# Reading a minibinder interface on a histidine phosphatase family protein

The target, a histidine phosphatase family protein from Erysipelotrichaceae: MKLYVMRHGQTSRNKINHVLGRSDLPLDSTGFHQADTAGIKLGGVHFDAIYSSPLKRAYQTAQAVCRFQTNPAPILVDKRLIEQNFGIFEGIRREDETYQAEKKEYFMPFENGESYLDVAARVYHFLDDLTKESKKTRRENILITTHGGIARIIEAYFNGLSNDDFRTFFMKNCEVRVYDFPKQKSDRLKALDEFELEQLEKSIPELEKERKEMKSERWICSGCRPSDSKE

The starting binder, 78 residues with three helices: MKILKLLKKDIKKLKKLLKKLEKEKGKDKVLVEAVKKGIDKIMKLFDDIDDDNFDKKVDEIIDAIKKVVNAMKILINQ

Predicted structure:
Amino acid sequence: MKLYVMRHGQTSRNKINHVLGRSDLPLDSTGFHQADTAGIKLGGVHFDAIYSSPLKRAYQTAQAVCRFQTNPAPILVDKRLIEQNFGIFEGIRREDETYQAEKKEYFMPFENGESYLDVAARVYHFLDDLTKESKKTRRENILITTHGGIARIIEAYFNGLSNDDFRTFFMKNCEVRVYDFPKQKSDRLKALDEFELEQLEKSIPELEKERKEMKSERWICSGCRPSDSKE
Amino acid sequence: MKILKLLKKDIKKLKKLLKKLEKEKGKDKVLVEAVKKGIDKIMKLFDDIDDDNFDKKVDEIIDAIKKVVNAMKILINQ
């Protein structure tokens, strides 16, 4: 089956090259024109499912595509498709040097925001659920309307971008990328990796239990924490 | 201490699994880099544990391990 990933149309903030993130801006007049133009081009493709980010600009883009569909599928909003939270960098110039430096941090989140790891986890969870659904129901074409940051993560999922290619990855407003879906898994390494991963997963409840017992034991042992210095 | 032994054991397993994931072609290279940076952060936090910061550092390490394990689960199932 085919997965169509579409970046939302232009907003007023895209025009001035500022970070949008979680700001819930609608499409501007150019953005609606872009979305209608893309919808006309996609009119020959029947979408069995349509998923949208909860943000207005993505939903409005999906609506434009639906206007040119014969008997369109309902637009299903999925919160996992929402743009990365850029925290304190929301609304600043994309050229800002501090922002550009911090974009290279994949594990540590932006202040008051999300890391790449946080976003990838929810996007990949969405793709995993979509894969499971494809085993139950035959679907040929699926549309996702989302954001540049999410589309970049989906590109990396399929094509394994280098760090440099990831940082420079760009989709135009209403650009569409198409992937063969689901992605095939490697069986050679999977069985061994699953065993080691299961051991790590099982250790987490043990860590949490031990940590909880330590806190309770220390609290009891130092029972007058401000005044009893048995510690 | 039992918690420190458990953490050290998990750190060793994480490093072993990362080496295998780094060799796989077709894996998300950026997510592998994020996992690597997460493990480096865990190791630095573990090395920095002292009596004054023990509770904070141990809780940060456990949270970071949970995030890294979830990311590895995603990478393995690609």

The site has two main parts. One includes the target's aromatic Y106, F107, Y116 and Y124. The other is a helical stretch where L197, L200, I204, L207 and M214 lie among charged residues. Below, every residue numbered above 100 is the target's, and the rest are the binder's.

The structures are computer models, and each verdict on binding is a prediction drawn from them, not a measurement. Each variant is compared with the parent, meaning the best design so far.

## 1. K29R and K73R

Would the K29R, K73R variant be a stronger or a weaker candidate for binding the target?

Prediction: Stronger, it seems. In helix 3, R73 keeps the lysine's contact with L197 and salt bridge to E201, and adds a bridge to E194. Arginine's broad charged tip suits such paired acids. In helix 2, R29 only grazes L161, where lysine packed, so position 73 is the likelier contributor. This variant becomes the parent.

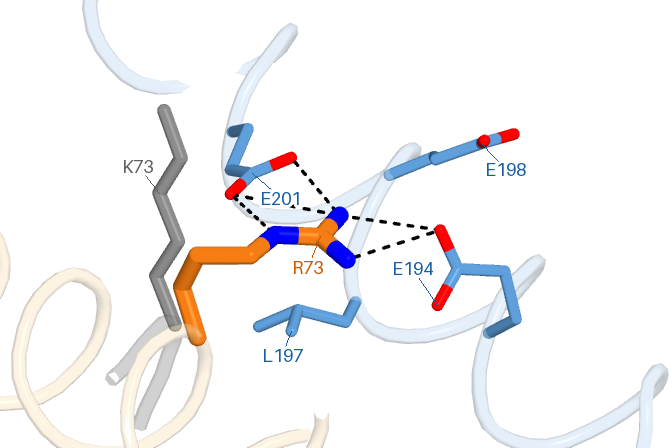
K73R beside target E194, L197 and E201, with the old side chain gray, the new one orange and target residues blue. Dashes in these pictures mark polar contacts in a single prediction; only those that persist from model to model count as bonds in the text.

## 2. L14A and G38L

Do L14A and G38L make this a better binder?

Prediction: No, a far worse one. Alanine in helix 1 nearly loses the leucine's hold on L200. In helix 2, L38 presses on F107 and L117 where glycine hardly touched, while neighboring contacts with K104 and Y106 disappear. Lost packing, crowding or both may be responsible.

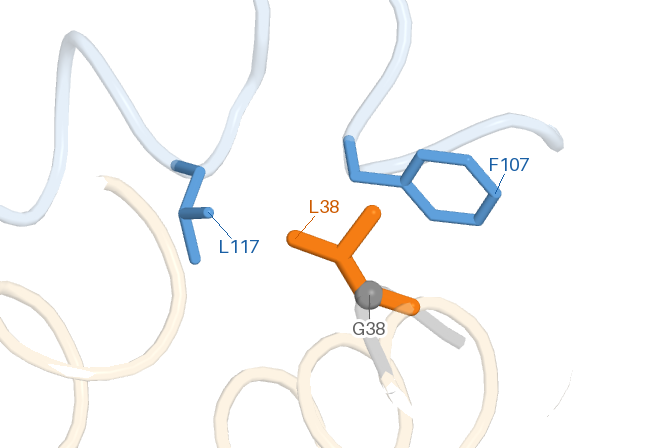
G38L with target F107 and L117.

## 3. D10T, K27L and D28S

Is the D10T, K27L, D28S variant worth pursuing for binding?

Prediction: No, it binds worse. Threonine in helix 1 trades D10's contact with L200 and hydrogen bond to S203 for packing on L207. In the loop, L27 reaches L189, but the short S28 loses aspartate's hydrogen bonds to Y116 and Y124. The missing polar anchors probably outweigh the new packing.

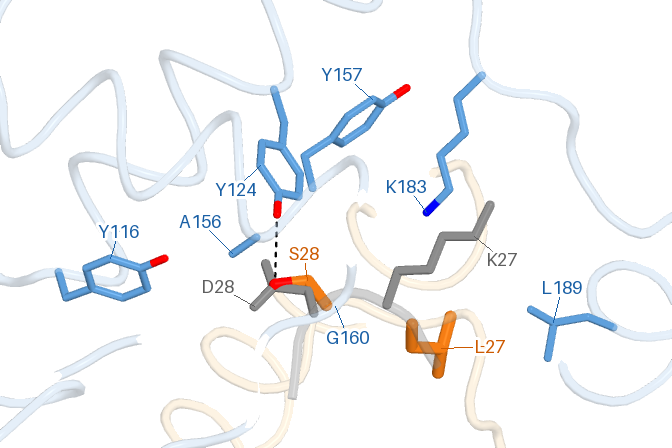
D28S and K27L near target Y116, Y124 and L189.

## 4. E33D, A34V and R73K

What is your verdict on E33D, A34V and R73K: a help, a hindrance or neither?

Prediction: A hindrance. In helix 2, D33 leaves Y106 for a hydrogen bond to N163, and V34 adds contacts with F107 and Y116, though branched valine suits helices less than alanine. K73 gives up the E194 bridge. That loss fits the first variant's result, but the three effects cannot be separated.

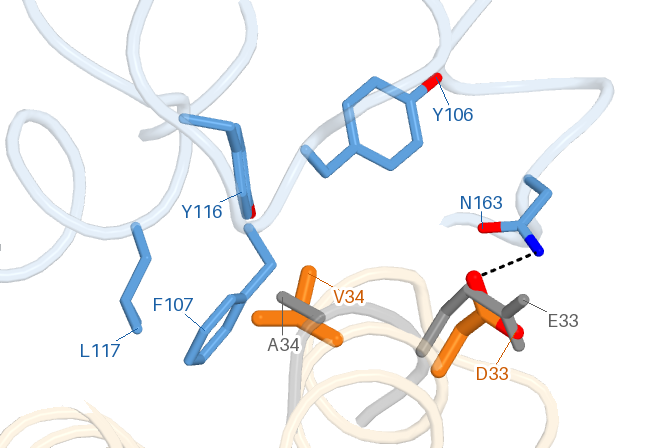
A34V and E33D among target Y106, F107, Y116, L117 and N163.

## 5. G38Y and N70Y

Would G38Y with N70Y give a stronger or a weaker candidate?

Prediction: Much weaker, it seems. Y38 hydrogen-bonds to the F107 backbone, and Y70 in helix 3 packs on A121 and bonds to H125, where the old residues made little contact. Yet L31 loses Y116 and E33 loses Y106. The large rings may be unseating helix 2.

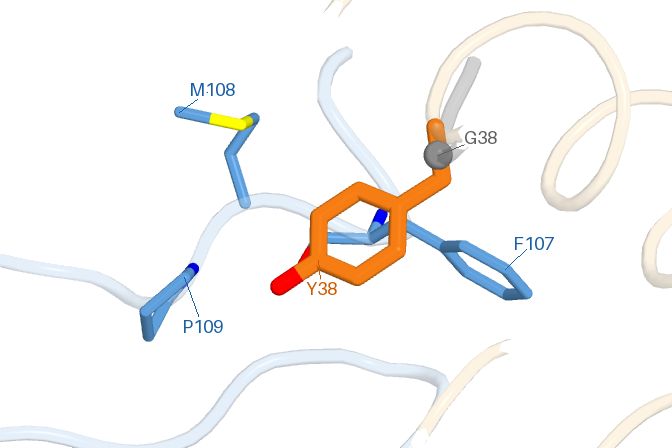
G38Y beside target F107, M108 and P109.

## 6. K27L and K41A

Do K27L and K41A improve the binder?

Prediction: No, it is about the same. L27 again meets L189, while A41 in helix 2 keeps F107 but no longer reaches M108. A small gain and loss may cancel, or neither may matter much. The parent stays.

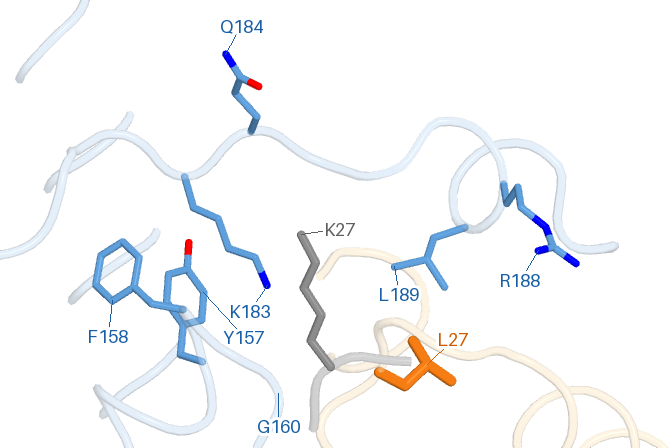
K27L near target G160, R188 and L189.

## 7. F54E, D59E and A64K

Is the F54E, D59E, A64K variant worth pursuing?

Prediction: No, it binds far worse. These helix 3 positions all lose steady contact: 54 with M214, 59 with R211 and K215, and 64 with F107. D55 also lets go of R211. Charges are poor partners for methionine and phenylalanine, which may explain why even the charge-preserving E59 forms no bridge.

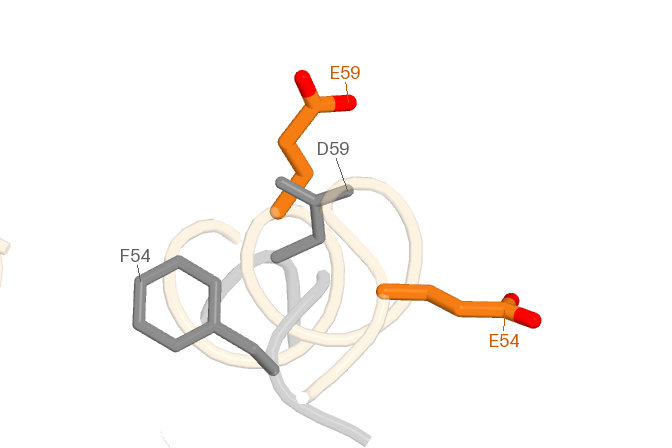
D59E and F54E, with the old binder laid onto the new pose and no target residue near enough to draw.

## 8. K27L and K37Q

Are K27L and K37Q a help, a hindrance or neither?

Prediction: A help. In helix 2, K37 hydrogen-bonded to the K104 backbone. Q37 bonds to the backbones of K104, Y106 and F107, and packs on Y106. An amide both donates and accepts hydrogen bonds, which suits an exposed loop backbone. L27 has no steady contact here, so glutamine is the likelier cause. Both replacements pass into the new parent.

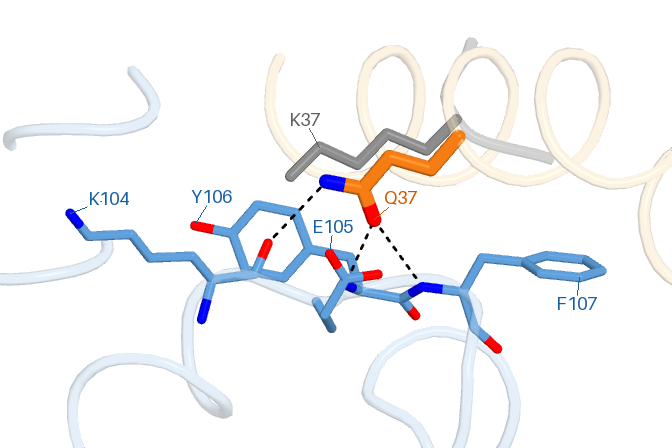
K37Q against target K104, E105, Y106 and F107.

## 9. L7F and L14Q

Would the L7F, L14Q variant be a stronger or a weaker candidate?

Prediction: Much weaker, it seems. F7 moves from L207 to L200, and Q14 still touches L200, but with a polar side chain. K2, I3 and L6 lose contacts with E210, M214 and L207, respectively, suggesting that helix 1 has shifted out of its fit.

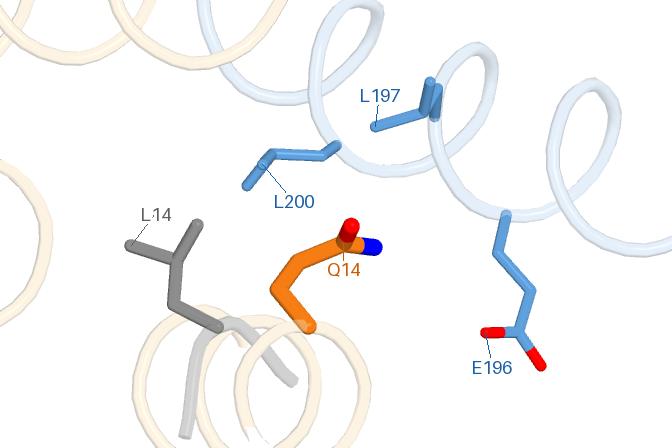
L14Q beside target E196, L197 and L200.

## 10. D51I, I65L and V68E

Do D51I, I65L and V68E make a better binder?

Prediction: No, a worse one. The loop residue D51 lay against R225, and isoleucine loses that contact. In helix 3, L65 skims I204 and L207 just as isoleucine did. E68 still meets F107, but placing an acid against that ring is plausibly costly.

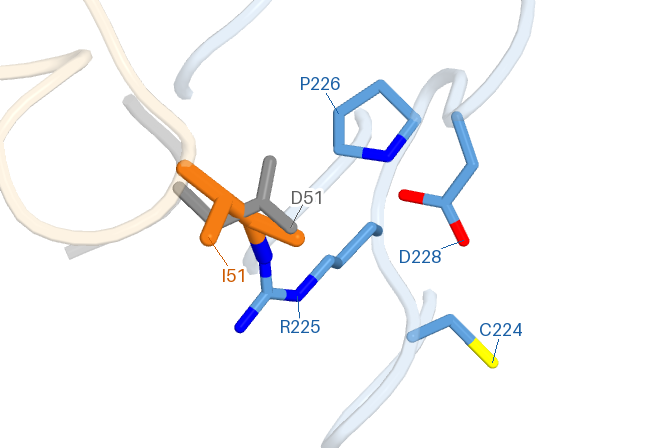
D51I near target C224, R225 and P226.

## 11. G38E and K67R

Is the G38E, K67R variant worth pursuing?

Prediction: No, it binds far worse. E38 and helix 3's R67 both pack on F107, which their predecessors only brushed, while E33 loses Y106 and A34 loses L117. Leucine, tyrosine and glutamate at 38 all accompany large setbacks. Although none is tested alone, this suggests there is little room there.

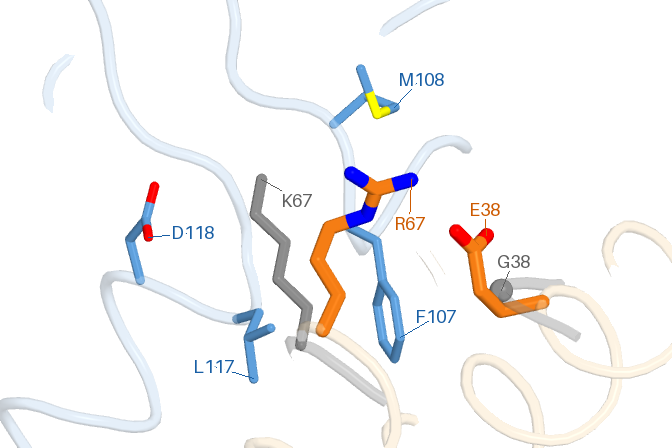
K67R and G38E around target F107, M108, L117 and D118.

## 12. K2Y, K66Y and N70Y

How would you judge K2Y, K66Y and N70Y: help, hindrance or neither?

Prediction: A hindrance. Y2 in helix 1 still touches E210, and Y66 in helix 3 still touches I204, but the lysines' salt bridges to E210 and E208 are gone. Y70's packing on A121 apparently cannot compensate.

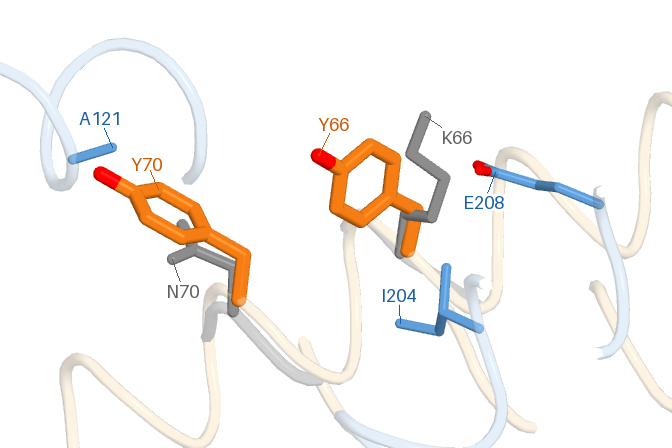
K66Y and N70Y with target A121, I204 and E208.

## 13. L6M, A64F and I74L

Would L6M, A64F and I74L give a stronger or a weaker candidate?

Prediction: Stronger, it seems. In helix 1, flexible M6 keeps L207 and E210 and also reaches E206. In helix 3, F64 extends alanine's contact with F107 to M108, and L74 retains A121 and Y124. Broader nonpolar packing is a reasonable explanation, though no single replacement can take the credit. This becomes the parent.

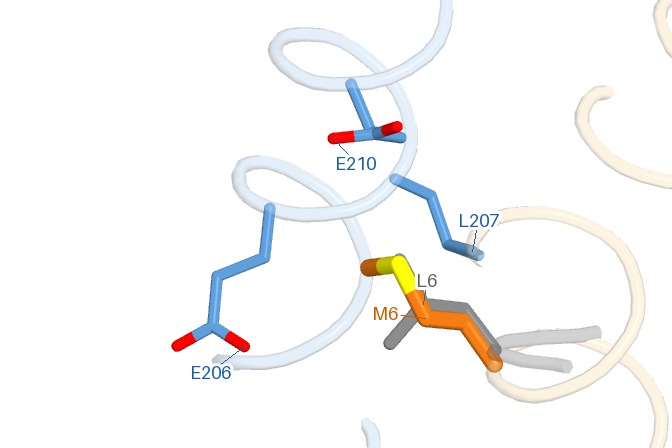
L6M against target E206, L207 and E210.

## 14. M1Y, Q37R and Q78N

Do M1Y, Q37R and Q78N improve the binder?

Prediction: No, they make it worse. At the chain ends, Y1 keeps M214, and N78 keeps its packing on Y124 and Y157 but exchanges a hydrogen bond to Y157's backbone for one with K183. R37 gains a salt bridge to E105 while surrendering glutamine's bonds to the loop backbone, probably a poor trade.

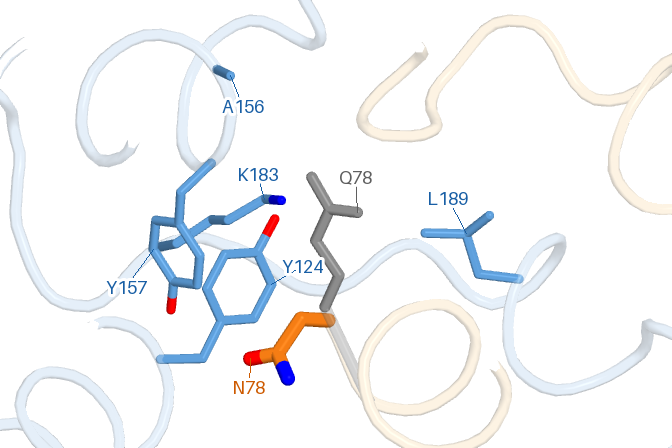
Q78N among target Y124, Y157 and K183.

## 15. D59L, I65V and L75F

Is the D59L, I65V, L75F variant worth pursuing?

Prediction: Not for binding, which is essentially unchanged. In helix 3, L59 replaces salt bridges to R211 and K215 with packing on R211. V65 and F75 only graze I204 and L189, respectively. The bridges seem dispensable, perhaps because they are exposed to water. The parent stays.

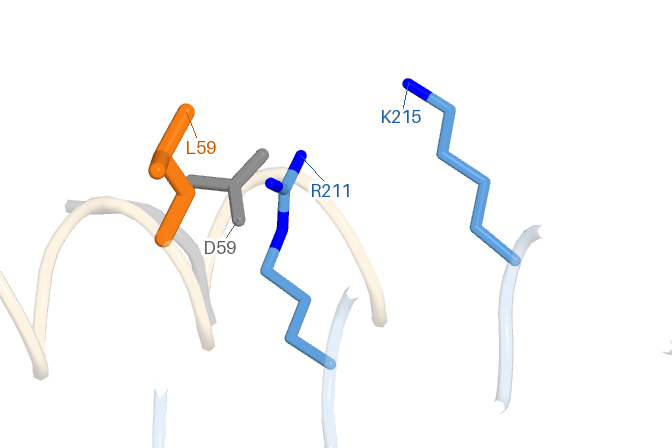
D59L beside target R211 and K215.

## What this target wants

The best design is variant 13, carrying L6M, K27L, K29R, K37Q, A64F, K73R and I74L. It is predicted to bind far better than the start, with a confidently modelled interface.

Its sequence: MKILKMLKKDIKKLKKLLKKLEKEKGLDRVLVEAVKQGIDKIMKLFDDIDDDNFDKKVDEIIDFIKKVVNAMRLLINQ

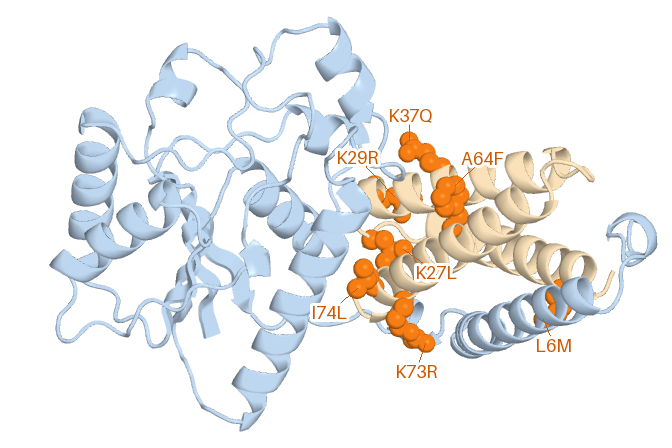
The final complex, with the target pale blue, the binder pale orange and side chains that differ from the start as orange spheres.

Because replacements come in groups, lessons about single positions remain inferences. Along the target's helical stretch, the predictions favor nonpolar side chains: methionine or leucine at 6 and leucine at 7 against L207, leucine at 14 against L200, and phenylalanine at 54 against M214. Positive residues at 2, 66 and 73 suit the nearby glutamates, with arginine preferred at 73.

On the aromatic side, they favor glutamine at 37 for the loop backbone, aspartate at 28 for Y116 and Y124, and hydrophobic residues at 64 and 68 for F107. Positions 41 and 59 appear more forgiving.

They weigh against enlarging G38, shrinking L14 or making it polar, putting charges on nonpolar patches, and giving up well-placed polar bonds merely to add contact.